Client: My target is a phosphoesterase from Facklamia, possibly one domain of it. Its sequence is: MKVLILSDNHGHYELVHSLVDQFRPEVDYICHCGDSEFKAEDPIWQEVDAYVAGNMDFDPAYPSQSLLDTDQGRILVVHGHRHQVNHHKYHLIEDAQTLGARMVFHGHTHKLYARIEEGILLVNPGSLAQSRGPVAERTFALAEIDSKQAMIHFYRYDGQELPQLTCMLDFSEGVSDD
The binder is a 71-residue minibinder, and its starting sequence is: RRNLELYEAVVELYFELRDLMKKELLKRAEGYPDPEEFIRIARKFFREMDEEFDRFIEEEFEEEFEEEEEQ

Structure prediction before any mutation:
Amino acid sequence: MKVLILSDNHGHYELVHSLVDQFRPEVDYICHCGDSEFKAEDPIWQEVDAYVAGNMDFDPAYPSQSLLDTDQGRILVVHGHRHQVNHHKYHLIEDAQTLGARMVFHGHTHKLYARIEEGILLVNPGSLAQSRGPVAERTFALAEIDSKQAMIHFYRYDGQELPQLTCMLDFSEGVSDD
Amino acid sequence: RRNLELYEAVVELYFELRDLMKKELLKRAEGYPDPEEFIRIARKFFREMDEEFDRFIEEEFEEEFEEEEEQ
Repeated sequence: MKVLILSDNHGHYELVHSLVDQFRPEVDYICHCGDSEFKAEDPIWQEVDAYVAGNMDFDPAYPSQSLLDTDQGRILVVHGHRHQVNHHKYHLIEDAQTLGARMVFHGHTHKLYARIEEGILLVNPGSLAQSRGPVAERTFALAEIDSKQAMIHFYRYDGQELPQLTCMLDFSEGVSDD
Repeated sequence: RRNLELYEAVVELYFELRDLMKKELLKRAEGYPDPEEFIRIARKFFREMDEEFDRFIEEEFEEEFEEEEEQ
């Protein structure tokens, strides 16, 4: 299963539209983790399988969370600002366990990462607008997921892969939070 | 433990108040001659407010997070 994961573009409409058009035929799902700053009725959302409001999205028609059922399990998409993701991951894990999600995709921090915690895949694709992490790139992610493992590729906003950032994660060894 | 309960209460209060502010902002933007410019300025204000709240939480509750992350 291939999933495109975008977040925190803070506008940059043409960039987001270009990436969605390019990747739509290449992936099974597209998820947007919020802070698009688009209107909820924007036509782009007809091409995105799961999207949510971030803290900078004021349109009340946006969902606060999105669930996507796949052959590889349930994906929970949230922005993360209400989960306090700048400080901890406990509420993300709690929500995933409550909702039966195997995967959580989120944004907000502008800091890319991928890890498995308590058998749950967590991915932040970074920001298409501005990085705030040690990786000083504007990024998005492509996830390849099966029943046993996840491979997370990170791309610079212009489509160039950053192979040094690729994560290979094993669900059976999901105690990697040591 | 008492500090974690206080932390959750403070966070809940912040987002309740923030939601009320956002609702009022949207109402006033509809009456403004240039709603997009009004929303643009408001986003800047909310971003600064959220950043200040995060710094406050870090300073006030730092010990609670460090203990939890060590596990």
How does it sit?

Consultant: Two binder helices cover the target. On helix 1, Y7 and E8 hydrogen-bond to the target's H88 and H91, V11 packs on Q84, F15 packs on H81 and R82, D19 forms a salt bridge with R82, and R18 hydrogen-bonds to the backbone of N55. Both helices surround the target's F58, with K22, L25 and L26 from the first and I39, R43 and F46 from the second. R43 and R47 also pair with the target's E37. Further along helix 2, D50 and D54 hydrogen-bond to N55 and N86, while I57 and F65 pack on H87. All of this is modelled, and every effect on binding I report comes from a computed interface score, not an experiment.

Client: The first trial combines E58Q and E68L. E58 only grazes the target's H87, and E68 only grazes Y90. What is the impact on binding strength?

Consultant: Predicted binding strength increases, so this double edit becomes the reference. Q58 now hydrogen-bonds to H87, and L68 packs on H88 and Y90, with neighbouring E69 also reaching H88. Leucine probably suits these ring-bearing residues better than a charged side chain, though the trial doesn't separate the two edits.

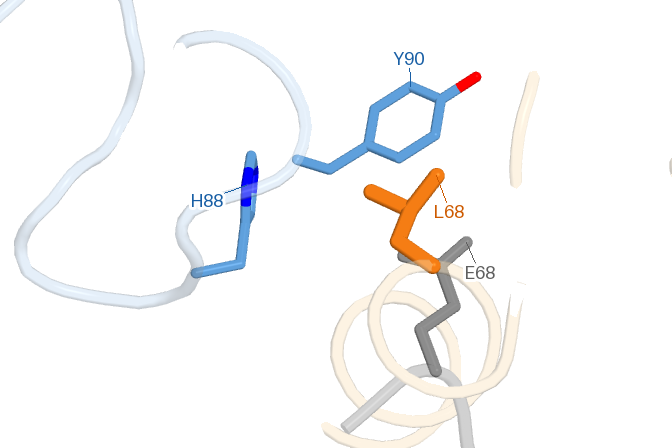
E68L beside the target's H88 and Y90, with the old side chain in gray, the new one in orange and the target's residues in blue. Only one of the repeated predictions is pictured each time, with dashes for its possible hydrogen bonds; some don't hold up in repeat predictions, and the text doesn't count them.

Client: Next is R43K. R43 packs on the target's E37, M56 and F58, forms a salt bridge with E37 and hydrogen-bonds to the backbone of M56. Would the edit compromise the hold?

Consultant: Unlikely; the predicted hold stays about the same, and so does the reference. K43 keeps the salt bridge, the hydrogen bond and the packing on F58, but no longer packs on E37 or M56. I39 also loses its contact with F58. The retained positive charge may be what makes the swap tolerable.

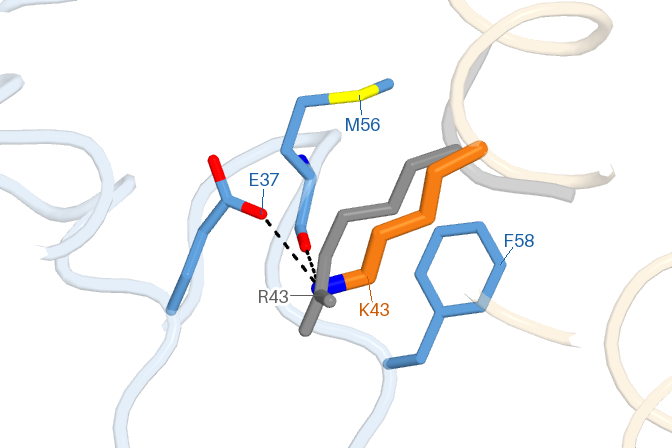
R43K beside the target's E37, M56 and F58.

Client: How would you classify F46N? F46 packs on the target's F58.

Consultant: Neutral, by prediction, so it isn't carried forward. N46 still packs on F58, and K22 gains hydrogen bonds to the backbone of G54 and D57 and packs on N55. Those gains may offset the loss of an aromatic ring.

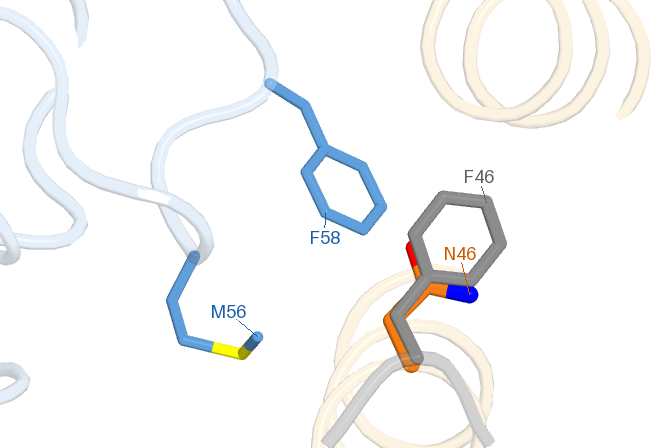
F46N beside the target's M56 and F58.

Client: Can I order M21L, A42M and F65L together without worrying about losing binding? M21 has no steady target contact, A42 is only marginally near F58, and F65 packs on H87 and H88.

Consultant: Yes, binding is predicted to improve, and the triple edit becomes the reference. The contacts don't clearly say why. L21 and M42 have no steady contact, and L65 packs on H87 alone. Elsewhere, D54 gains a hydrogen bond to H87 and Q71 packs on Y90. No single edit can take the credit.

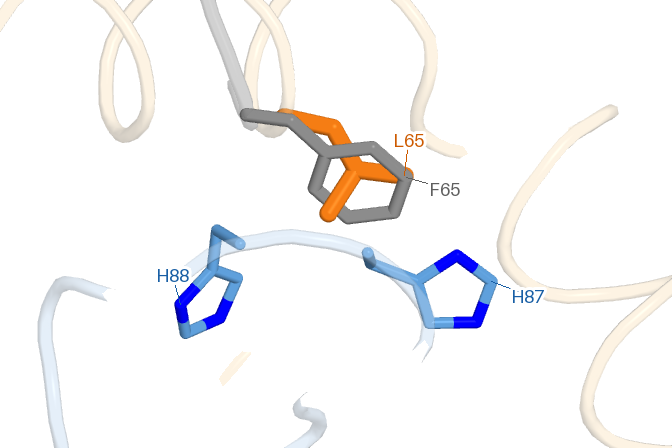
F65L beside the target's H87 and H88.

Client: Now Y7E, F15Y and D19E. Y7 hydrogen-bonds to the target's H88, F15 packs on H81 and R82, and D19 has its salt bridge with R82. What is the impact?

Consultant: Predicted binding strength decreases by a large margin, and the reference stands. E7 hydrogen-bonds to H91 instead of H88. Y15 keeps its packing and adds a hydrogen bond to the backbone of H81, while E19 keeps the salt bridge. D54 loses its hydrogen bond to N86, and E8 now sits near the target's E94, a like charge. An extra acid at position 7 may add to that repulsion, but the trial can't isolate the cause.

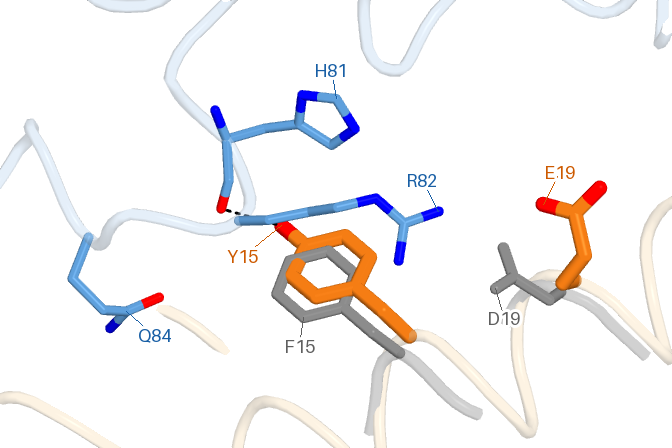
F15Y and D19E beside the target's H81, R82 and Q84.

Client: Would R18W, K22Y and I57M compromise the hold? R18 packs on the target's N55 and hydrogen-bonds to its backbone. K22 packs on F58 with its charge near that of R82, and I57 packs on H87.

Consultant: Yes, very likely; the predicted loss is large, and the edits are dropped. W18 still packs on N55 but loses the hydrogen bond, which its side chain is poorly suited to replace. Y22 packs on F58 and hydrogen-bonds to the backbone of D57 and D59, while M57 has no steady contact. D54 also loses its hydrogen bond to H87. How much each edit costs is unresolved.

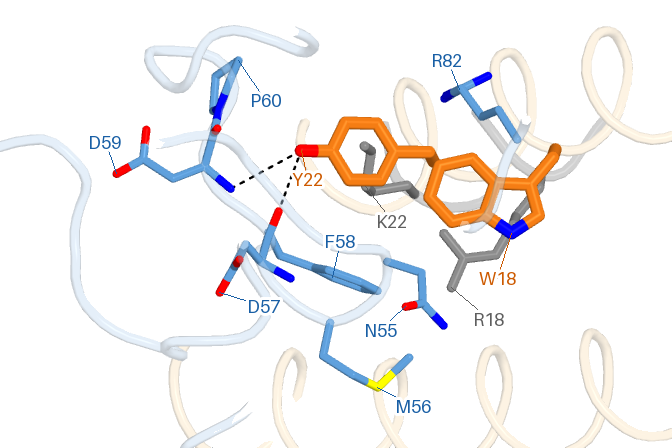
K22Y and R18W beside the target's N55, M56, D57, F58, D59, P60 and R82.

Client: Classify L26M for me. L26 packs on the target's F58.

Consultant: Neutral, by prediction; the reference keeps its leucine. M26 packs on F58 too, and one nonpolar side chain replacing another plausibly explains the small effect.

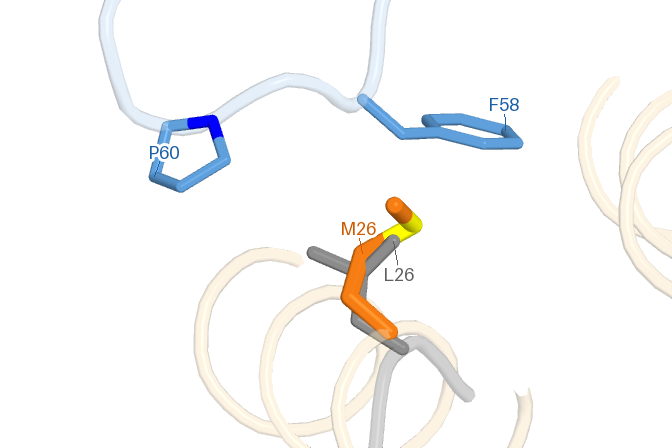
L26M beside the target's F58 and P60.

Client: Can I order K22V, on its own this time, without worrying? K22 still packs on F58 with its charge close to R82.

Consultant: Yes, binding is expected to improve, and K22V joins the reference. V22 keeps the packing on F58, and M42 now packs there as well. Removing a positive charge from beside the target's R82 is a likely reason, and here the edit stands alone.

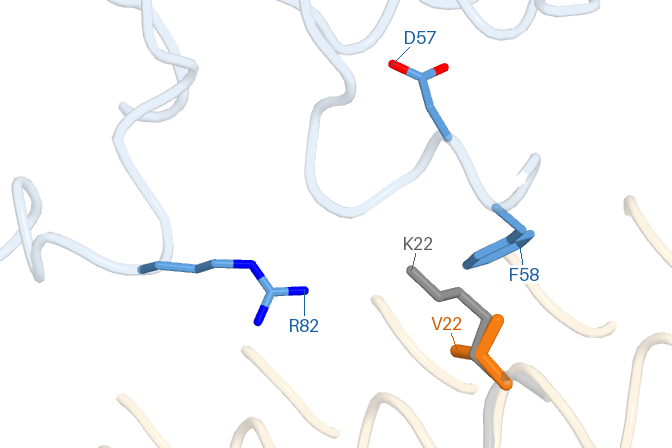
K22V beside the target's D57, F58 and R82.

Client: What does R47S do? R47 forms a salt bridge with the target's E37 and packs on M56.

Consultant: Predicted binding strength is essentially unaffected, so R47 stays in the reference. S47 still packs on M56 but loses the salt bridge. R43 also pairs with E37, which may be why the loss is tolerated.

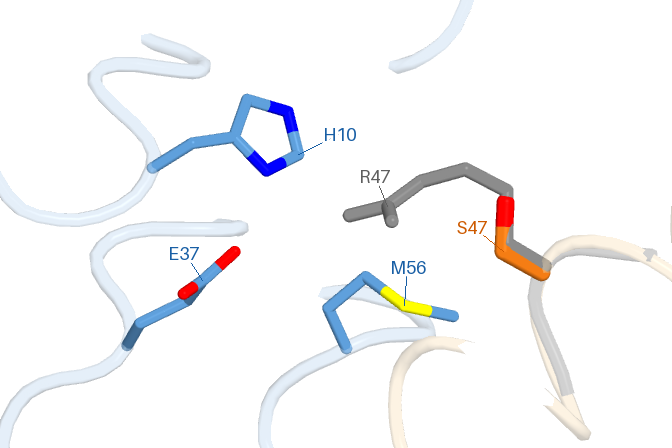
R47S beside the target's H10, E37 and M56.

Client: Would E69M compromise the hold? E69 packs on the target's H88.

Consultant: Unlikely; the hold is predicted to stay about the same, and the reference is unchanged. M69 packs on H88 as well, so giving up the charge seems to matter little here.

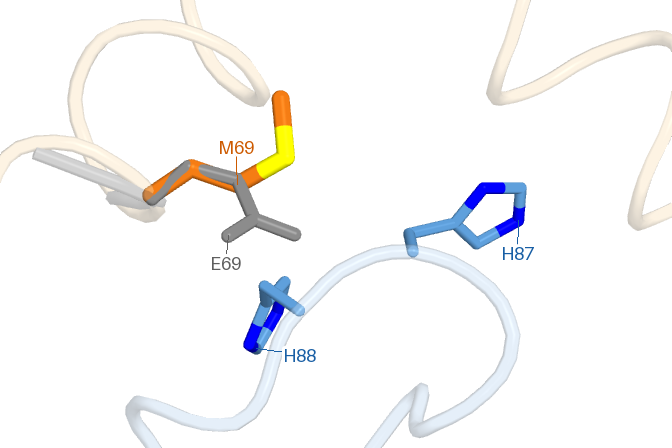
E69M beside the target's H87 and H88.

Client: How do R18L, L26I and D54Y classify together? R18 hydrogen-bonds to the backbone of the target's N55, L26 packs on F58, and D54 hydrogen-bonds to N86.

Consultant: Strongly affinity-reducing, by prediction, so none is kept. L18 has no steady contact, since leucine's side chain can't hydrogen-bond. I26 still packs on F58. Y54 packs on N86 and H87 but loses the hydrogen bond to N86. The edits at 18 and 54 both cost polar contacts, though the trial can't apportion the drop.

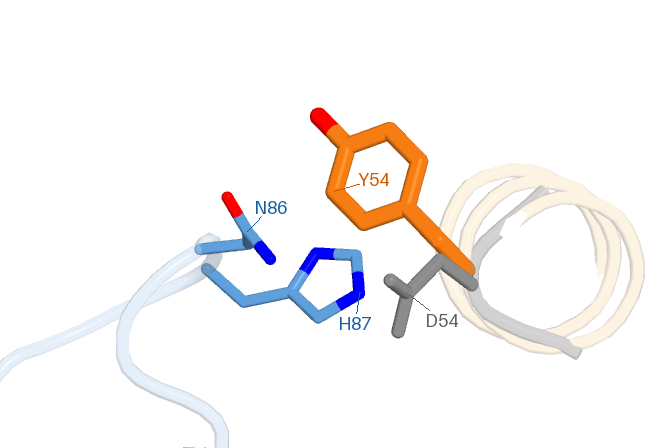
D54Y beside the target's N86 and H87.

Client: Can I order R43A without worrying about binding? In the reference, R43 has the same contacts with E37, M56 and F58 as before.

Consultant: No, binding is predicted to drop, and R43 stays. A43 only packs on F58; the salt bridge with E37 and the hydrogen bond to the M56 backbone are gone, and M42 loses its contact with F58. Alanine is small and uncharged, so it can't replace what lysine kept at this position.

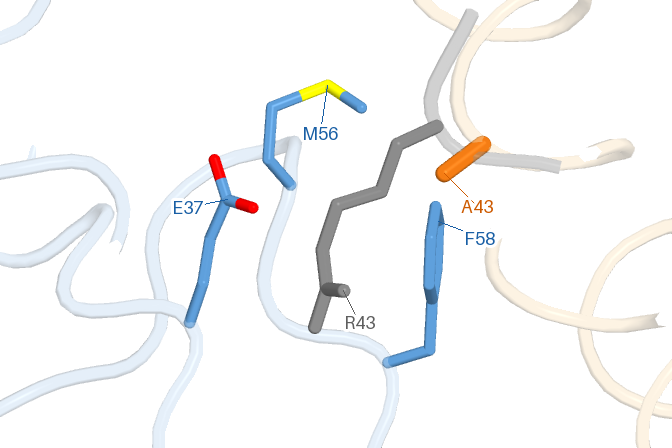
R43A beside the target's E37, M56 and F58.

Client: What is the impact of Q71M? Q71 packs on the target's Y90.

Consultant: Predicted binding strength is about the same, and the reference keeps Q71. M71 packs on Y90 too, so the contact doesn't appear to depend on glutamine's polarity.

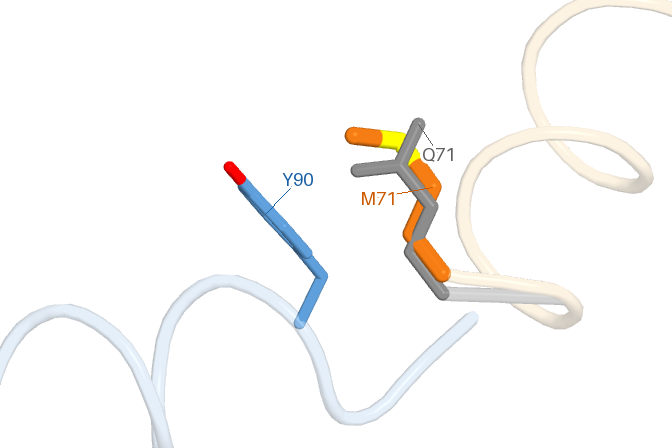
Q71M beside the target's Y90.

Client: Would F45L compromise the hold? F45 has no steady target contact.

Consultant: Unlikely; the predicted hold is much the same, and the reference doesn't change. L45 has no steady contact either, which fits the small effect.

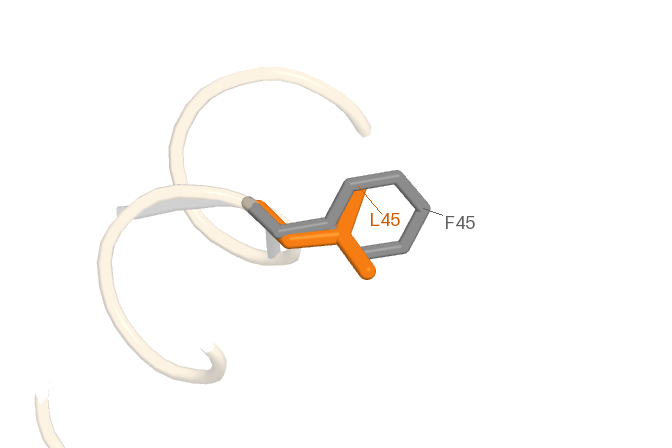
F45L, with no target residue close enough to be drawn.

Client: Classify F15Y, E69S and Q71Y as a set. F15 packs on the target's H81 and R82, E69 on H88, and Q71 on Y90.

Consultant: Neutral, by prediction, and not adopted. Y15 keeps its packing and hydrogen-bonds to the backbone of H81, S69 hydrogen-bonds to the backbone of H87, and Y71 still packs on Y90. All three positions keep a target contact, which may be why the set is tolerated.

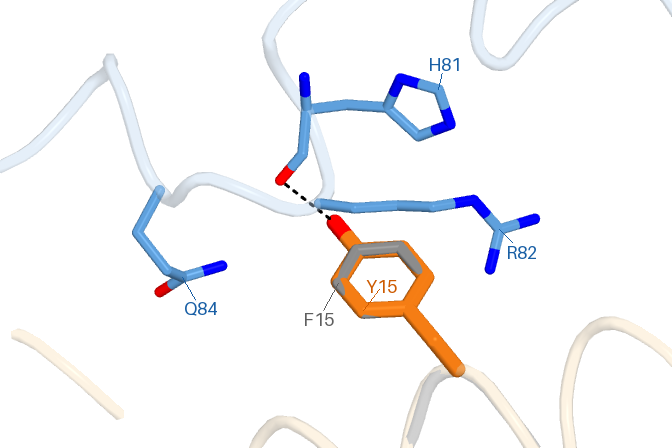
F15Y beside the target's H81, R82 and Q84.

Client: Can I order D19W with D54T and expect to keep binding? D19 has the salt bridge with the target's R82, and D54 the hydrogen bond to N86.

Consultant: No, binding is predicted to drop, and the reference stands. W19 packs on P60 but, being uncharged, can't pair with R82. T54 packs on N86, and its own backbone hydrogen-bonds to H87. Losing the salt bridge is a plausible cost, but the two edits aren't separated.

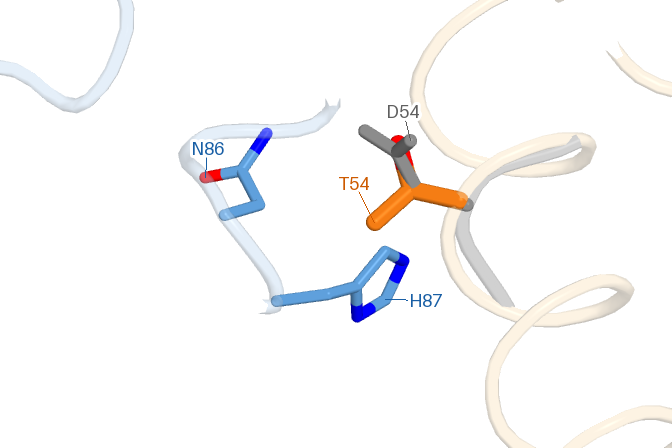
D54T beside the target's N86 and H87.

Client: Which design comes out on top?

Consultant: The reference that K22V completed, which also carries E58Q, E68L, M21L, A42M and F65L. It is predicted to bind far better than the start, with a confidently modelled interface, though whether it really binds is unknown. Its sequence is: RRNLELYEAVVELYFELRDLLVKELLKRAEGYPDPEEFIRIMRKFFREMDEEFDRFIQEEFEEELEELEEQ

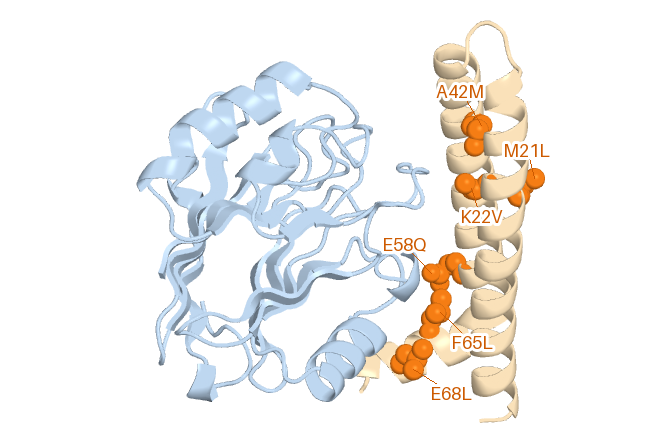
The whole final complex, with the target in pale blue, the binder in pale orange and the side chains that differ from the start as orange spheres.

Client: So what does this target want from a binder?

Consultant: The predictions favor nonpolar side chains around the target's F58. Valine at 22 is the clearest case, because it gained alone while removing a positive charge near R82. Position 26 accepts leucine or methionine, and even asparagine is tolerated at 46.

Facing E37, position 43 favors a long, positively charged side chain: lysine holds, alanine loses. Position 47 is more forgiving.

Keeping D19 opposite R82, D54 near N86 and R18 at the N55 backbone looks prudent. Every trial that changed one of them was predicted to lose, but always alongside other edits, so the evidence is shared. The same caution covers Y7E and I57M.

Near H87, H88 and Y90, the predictions favor Q58 and L68 as a pair, and L65 as part of its triple. Positions 69 and 71 tolerate several side chains. What to avoid, then, is a positive charge at 22, a short uncharged residue at 43, and trading away several polar contacts at once.